Side-chain substitutions in a minibinder against yeast SSK1

The target is the response regulatory domain of SSK1, a protein of the osmolarity two-component system in Saccharomyces cerevisiae.

Target sequence: NVLIVEDNVINQAILGSFLRKHKISYKLAKNGQEAVNIWKEGGLHLIFMDLQLPVLSGIEAAKQIRDFEKQNGIGIQKSLNNSHSNLEKGTSKRFSQAPVIIVALTASNSQMDKRKALLSGCNDYLTKPVNLHWLSKKITEWG

The 76-residue starting binder: SLIRRLRRYFEEYMGGTILEFFREHLDDKDTREFQRIFRESRSKFIANRNDLEALRRIIEEFEERAARFIREILEQ

A model of the two together, with the target as the first chain:
């Protein structure tokens, strides 16, 4: 399950159409607050987050999501794993409460914007409008 | 000013950056159609260059037409 957080309908159309062509369902949010609210409903594995959004910025939304994950133990091995932790390193990464992957959508390639995205808790970044060849490559990496 | 920002967005992003997206990812026929749609809206934009609400409406209408066109092309 994927969430696109973007208020520009052109950028929504490009990314949304790519996902639909690949039979990937998604939800839309038009600002950072909607993004946080939808994420709280659960079931999201990937968020494409525009960093410059009205009401609540994408940077602030990413920070809030990461704070809520920490508050609720998401990304911590809370499963009923017994004492097999060291031998199960590769398998333990498949916990159902993995942190959501957040990919920032930026207007520029500047190193400053990349650093801000990563420091807010985003896992990766893309420039807008999304390069479809690059996205095809990246989407196989995410799963 | 707000009008200056709308002009930059319309001319540089829609007329430049998005057109480059079409040239990179879509065929010449689709690129020419996007250009035609943009030119129609640009004519209205120029005619209303001092009317902020008209400019917002013109850009909004263009965005919806372009988004619909993009969805039609990419979801084939």
């Amino acid at each position: 399950n994927v969430l696109i957080v973007e208020d520009n309908v052109i950028n929504q159309a490009i990314l949304g159409s790519f996902l639909r062509k690949h039979k990937i369902s998604y939800k839309l949010a038009k600002n950072g607050q909607e993004a946080v609210n939808i994420w709280k409903e659960g079931g999201l594995h990937l968020i494409f987050m525009d960093l410059q959004l009205p009401v609540l910025s994408g940077i602030e939304a990413a920070k809030q999501i990461r704070d809520f994950e920490k508050q609720n133990g998401i990304g911590i091995q809370k499963s009923l794993n017994n004492s097999h932790s060291n031998l199960e390193k590769g398998t333990s990464k498949r916990f159902s409460q993995a942190p959501v992957i957040i990919v920032a959508l930026t207007a520029s390639n500047s190193q400053m914007d990349k650093r801000k995205a990563l420091l807010s808790g985003c896992n990766d970044y893309l420039t807008k409008p999304v390069n479809l060849h690059w996205l095809s490559k990246k989407i196989t990496e995410w799963g | 000013s707000l009008i200056r920002r709308l002009r930059r967005y319309f001319e540089e992003y829609m007329g430049g950056t998005i057109l480059e997206f079409f040239r990179e990812h879509l065929d010449d026929k689709d690129t020419r159609e996007f250009q035609r749609i943009f030119r129609e809206s640009r004519s209205k934009f120029i005619a209303n260059r001092n009317d902020l609400e008209a400019l917002r409406r013109i850009i909004e209408e263009f965005e919806e037409r372009a988004a619909r066109f993009i969805r039609e092309i990419l979801e084939q």

The site on SSK1 has a hydrophobic middle formed by V9, I10, A13 and I14 on one helix, together with P129 in a loop and nearby L132. Polar N8, N11, S17, R20, K21, N131 and H133 surround it. The binder meets this surface with helices 1 and 3.

Every structure and outcome here is computed, not measured, and reflects how a structure prediction model rates the interface. Each step modifies the parent sequence, meaning the best design so far.

Step 1. Binder E75, on helix 3, hydrogen bonds to target S17 and forms a salt bridge with target R20. What does E75Y do?

Prediction: The variant scores below the parent sequence and is dropped. Tyrosine touches both residues and hydrogen bonds to R20, but that probably cannot replace the charge pairing and the bond to S17.

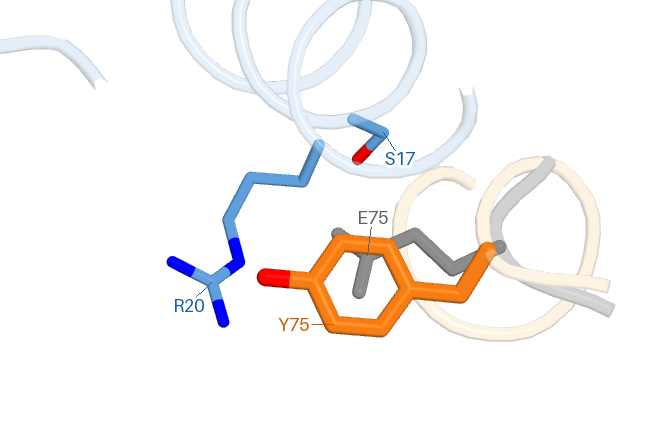
E75Y beside target S17 and R20, with the old side chain gray, the new one orange and target residues blue. Throughout, dashed lines are the polar contacts of just the one model drawn; the text counts only contacts that most of the models share.

Step 2. Binder E24 hydrogen bonds to target N131, I70 lies against target I10, A13 and I14, and L74 meets target S17. How do E24Q, I70L and L74Q fare together?

Prediction: They are strongly disfavored by the calculation, which cannot place the binder reliably. Polar glutamine at 74 may disrupt the hydrophobic face of helix 3, but no single substitution can be blamed.

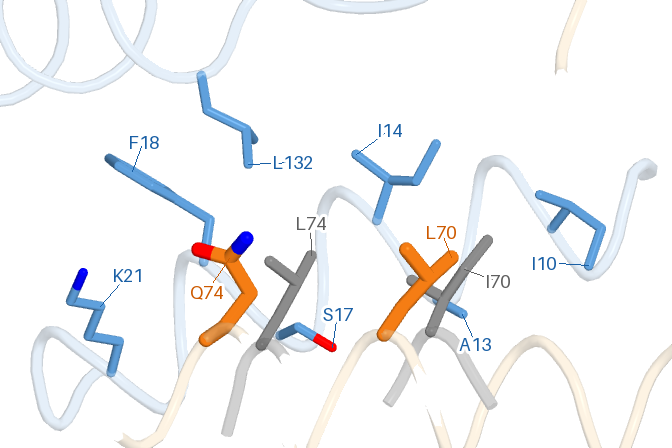
I70L and L74Q with target residues including I10, A13, I14 and S17.

Step 3. Binder L74 rests against target S17. What follows from L74I?

Prediction: It scores slightly above the parent sequence and is carried forward. Isoleucine keeps S17 and also reaches target F18, so its different branching may fit a little more closely.

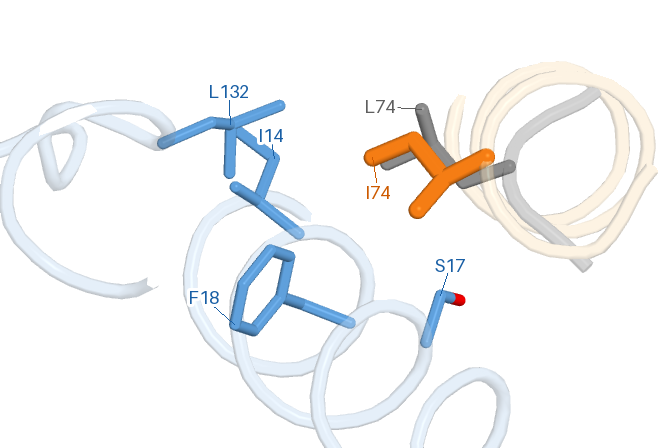
L74I with target I14, S17, F18 and L132.

Step 4. Binder T17, on helix 1, touches target P129. What is the effect of T17A?

Prediction: The variant is much less likely to bind, by the model. Alanine still touches P129, but among other shifts binder F21 loses that proline and binder I70 loses target I10. The cost may come from altered seating of the helices in this particular sequence.

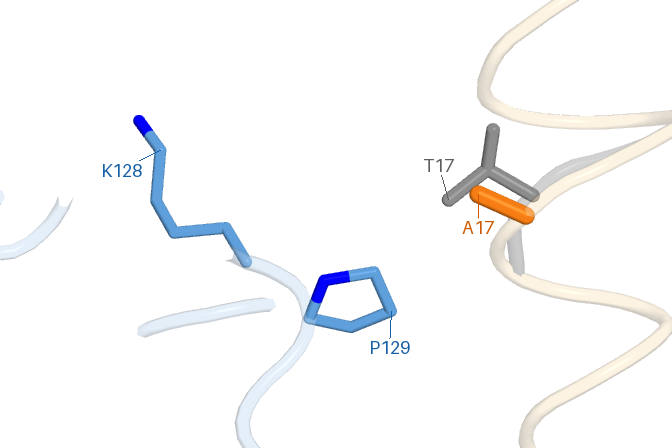
T17A near target K128 and P129.

Step 5. Binder E24, on helix 1, hydrogen bonds to target N131. How does E24N compare?

Prediction: It falls far below the parent sequence in silico. Asparagine loses the bond and only grazes target H133, while binder I18 and I70 lose target I10. Removing both reach and negative charge may unsettle the wider interface.

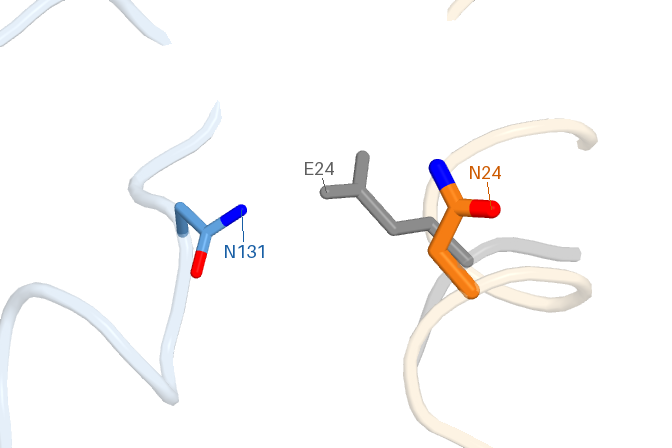
E24N beside target N131.

Step 6. Binder I74 contacts target S17 and F18, and E75 bonds with target S17 and R20. What happens with I74Y and E75W?

Prediction: The pair is heavily disfavored by the calculation. Y74 touches S17 and bonds to R20 through its backbone, and W75 leans on R20, but the salt bridge is gone. Binder I18 and F21 also leave target P129, suggesting that the bulky rings shift the binder.

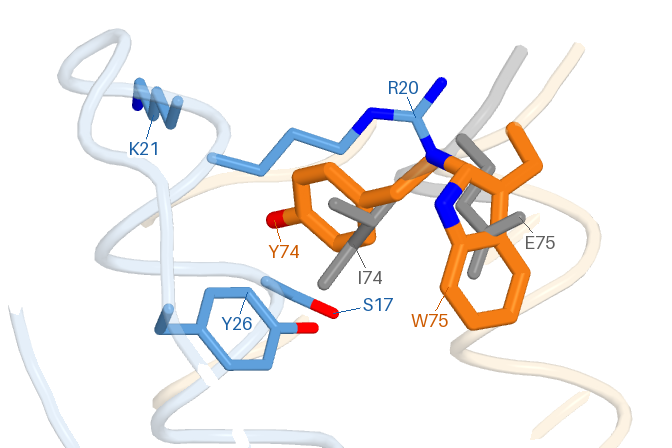
I74Y and E75W near target S17, R20, K21 and Y26, with the old binder superimposed on the new pose.

Step 7. Binder R71, on helix 3, lies against target A13. Does R71K matter?

Prediction: It underperforms in silico. Lysine sits against target R20 instead, bringing two positive charges close, and their repulsion is a plausible cost.

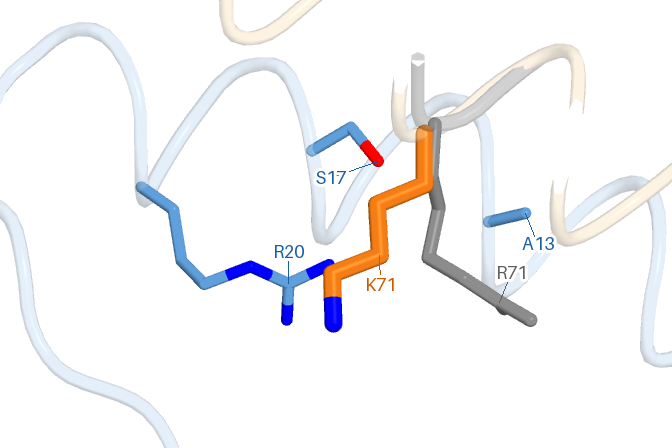
R71K with target A13, S17 and R20.

Step 8. Binder T17 meets target P129, and I70 covers target I10, A13 and I14. What do T17H and I70M do?

Prediction: The variant is less likely to bind, by the model. Histidine keeps P129, while methionine keeps I10 and I14 but loses A13. A flexible chain may fill this spot less well, though either substitution could be responsible.

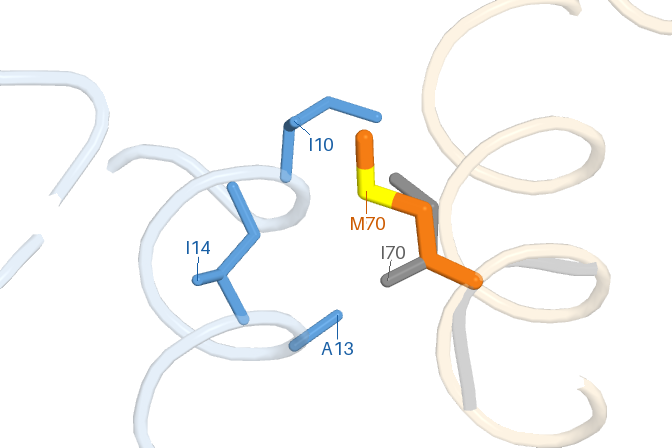
I70M with target I10, A13 and I14.

Step 9. Binder F21, on helix 1, sits among target I14, P129 and L132, and E63, on helix 3, touches target V9. How do F21R and E63M fare?

Prediction: They score far below the parent sequence, and no dependable binding arrangement emerges. Placing a charge in the hydrophobic middle is the likeliest cause, although F21R is not tested alone.

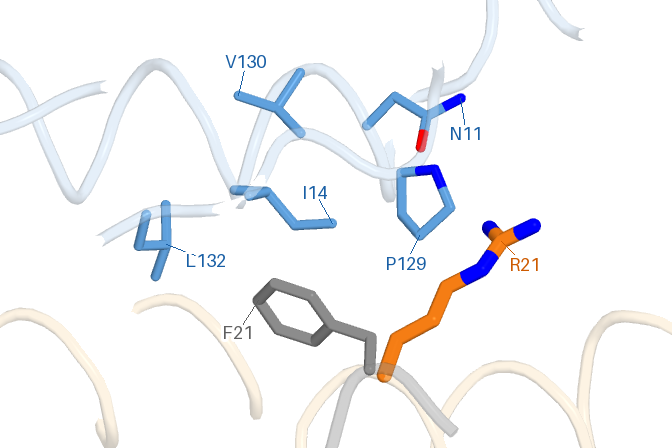
F21R among target N11, I14, P129, V130 and L132.

Step 10. Binder E24 bonds to target N131, and R71 touches target A13. What results from E24D with R71K?

Prediction: The pair scores about level with the parent sequence, which stays. Aspartate only brushes target H133, and lysine again lies near target R20. Since R71K alone is unfavorable, E24D may compensate, but the contacts do not show how.

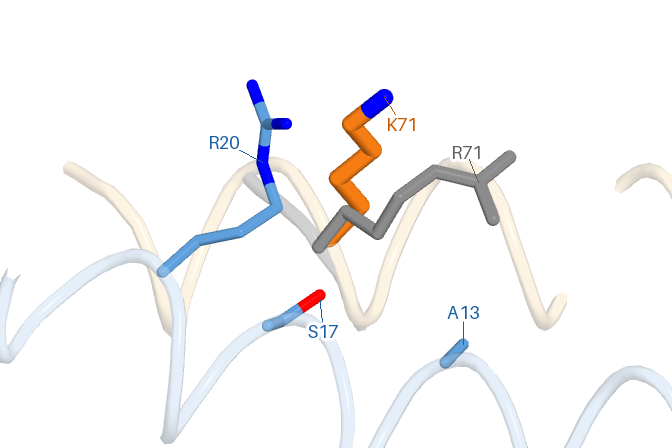
R71K near target A13, S17 and R20.

Step 11. On helix 1, binder M14 and I18 both touch target I10, and I18 also meets target P129. What about M14L with I18M?

Prediction: The combination is disfavored by the calculation. M18 keeps both contacts, but L14 scarcely reaches I10 and binder I70 loses it, as binder E63 and A66 move against it. This rearranged packing may be poorer.

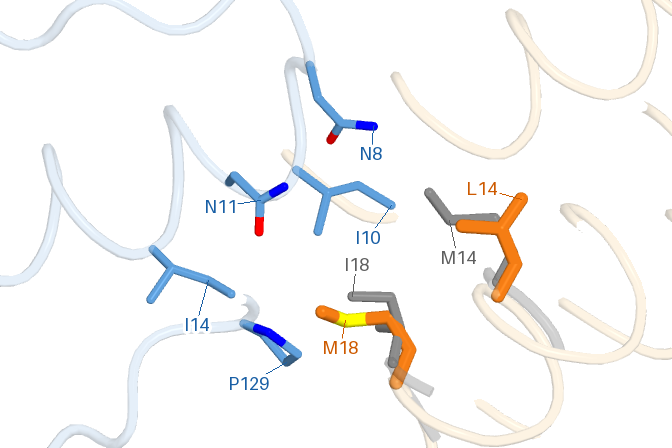
I18M and M14L with target N8, I10, N11, I14 and P129.

Step 12. Binder T17 touches target P129, E24 bonds to target N131, and H25 lies along target N131, L132 and H133. How do T17A, E24D and H25N compare?

Prediction: They underperform the parent sequence in silico. D24 makes a backbone hydrogen bond with H133 and N25 bonds to the backbone of L132, but A17 hardly meets P129. Binder M14 and I18 lose target I10 and binder F21 loses P129, which may outweigh the gains.

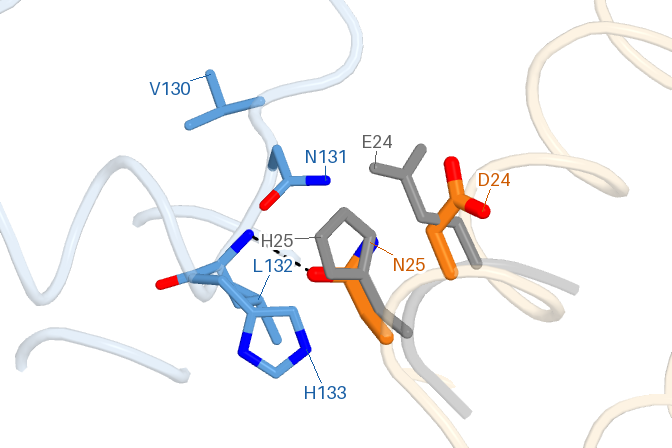
H25N and E24D with target V130, N131, L132 and H133.

Step 13. Binder T17 touches target P129, while on helix 3 E60 has no lasting target contact and A66 grazes target I10. What do T17A, E60R and A66V do?

Prediction: The variant is more likely to bind, by the model, and becomes the parent sequence. A17 keeps P129 and R60 makes no stable contact. V66 now presses on I10, as do binder E63 and A67, while I70 leaves it. Valine's added hydrophobic bulk may offset T17A, so costly alone, but E60R could also contribute.

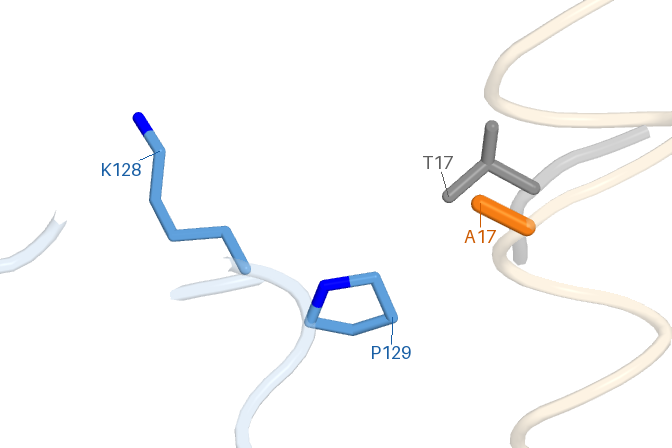
T17A beside target K128 and P129.

Step 14. Binder M14 contacts target I10, and L26, in a loop, has no consistent target partner. What follows from M14L and L26F?

Prediction: The pair outperforms the parent sequence in silico, and both are carried forward. L14 only skims I10 and F26 finds no partner. Binder I74 gains target K21 while A67 loses I10. These contacts do not clearly explain the gain, and step 11 cautions against crediting M14L alone.

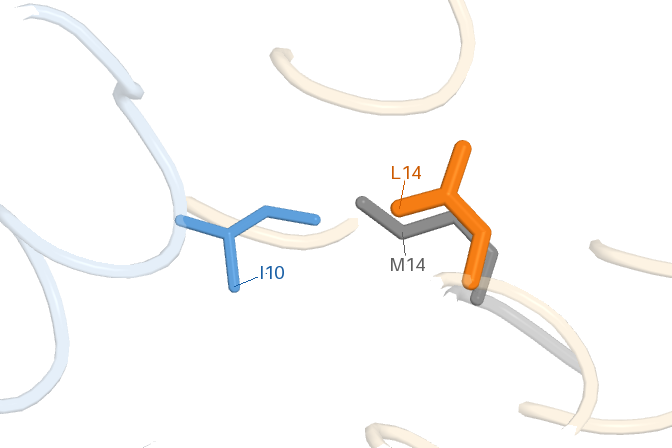
M14L beside target I10.

Step 15. Binder E24 now rests against target H133, and loop residue D27 has no regular target contact. What is the effect of E24D and D27S?

Prediction: The calculation shows no clear preference, so neither is kept. D24 makes a backbone hydrogen bond with H133, and S27 remains unengaged. As in step 10, a shorter acid seems acceptable at 24.

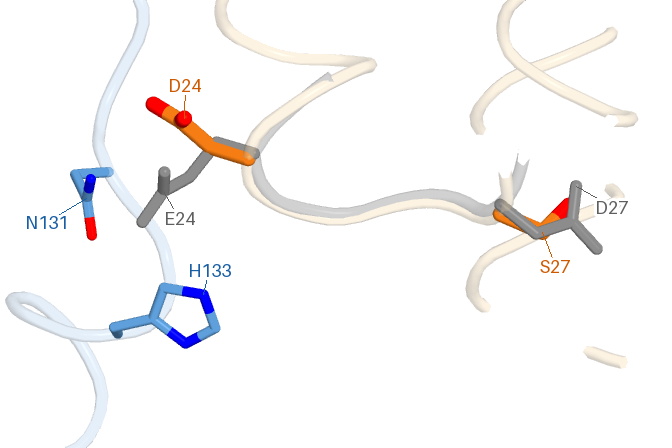
E24D and D27S with target N131 and H133.

Step 16. Binder Y13 hydrogen bonds to target N11 and touches target P129, while R71 meets target A13. How do Y13Q and R71E fare?

Prediction: They score about the same as the parent sequence, which is retained. Q13 loses both contacts, whereas E71 keeps A13 and adds a salt bridge to target R20. A loss and a gain may be cancelling.

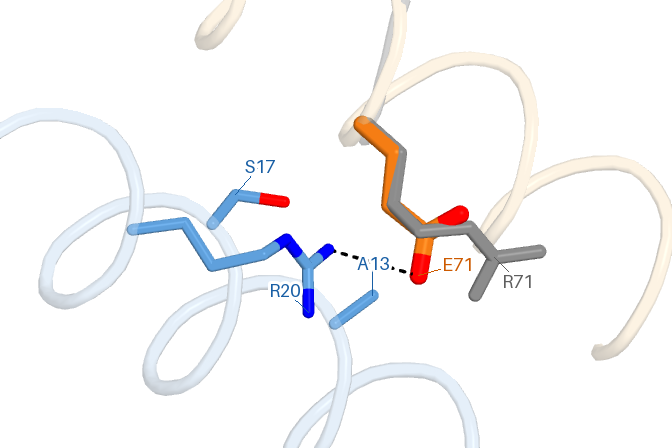
R71E with target A13, S17 and R20.

Step 17. Binder F21 contacts target I14, P129 and L132. What does F21I do?

Prediction: The variant is far less likely to bind, by the model. Isoleucine keeps only P129, which suggests that hydrophobicity is not enough without the ring's breadth.

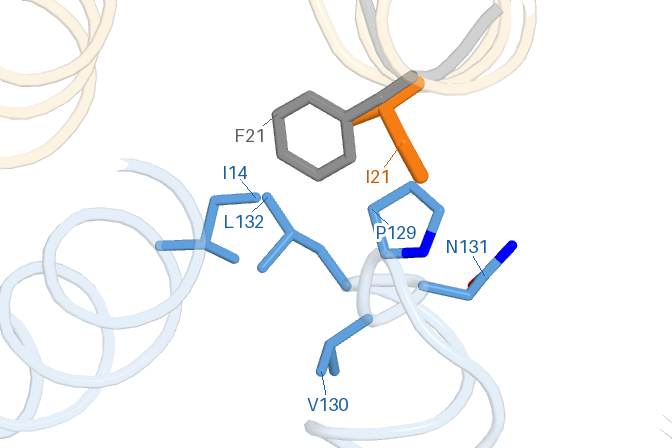
F21I among target I14, P129, V130, N131 and L132.

The best design overall comes from step 14 and scores far above the start, with a confidently predicted interface. It carries M14L, T17A, L26F, E60R, A66V and L74I.

Final sequence: SLIRRLRRYFEEYLGGAILEFFREHFDDKDTREFQRIFRESRSKFIANRNDLEALRRIIREFEERVARFIREIIEQ

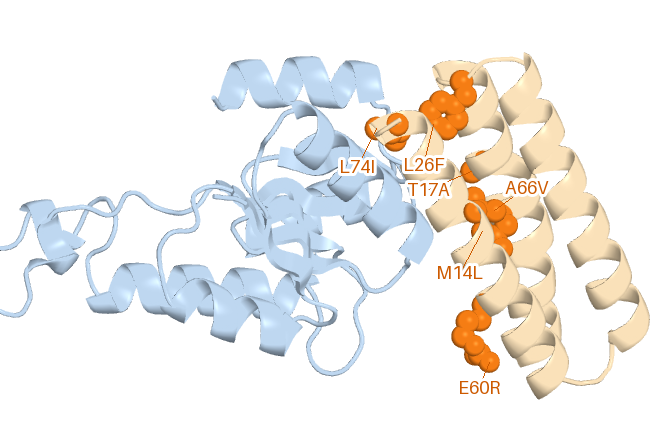
The final complex, with the target pale blue, the binder pale orange and side chains that differ from the start as orange spheres.

The predictions favor a closely fitted hydrophobic center. Binder F21 spans target I14, P129 and L132, and I18 adds to the cover of P129. On helix 3 they favor compact, branched side chains: V66 against target I10, I70 against target A13 and I14, and I74 against target S17 and K21. Among these positions, only 21 and 74 are tested singly.

At the rim, the predictions favor glutamate at binder 75 for target S17 and R20, and an acid at binder 24. The best design also keeps H25 along target N131 to H133, with Y9 and Y13 bonding to target N8 and N11, although Y13 can be replaced when R71E accompanies the change.

The calculation argues against losing the ring at binder 21, a neutral amide at 24, aromatic bulk across 74 and 75, and a lone change to lysine at 71, near target R20. T17A and M14L each appear in both favored and disfavored variants, so their predicted value has to be judged with the surrounding sequence.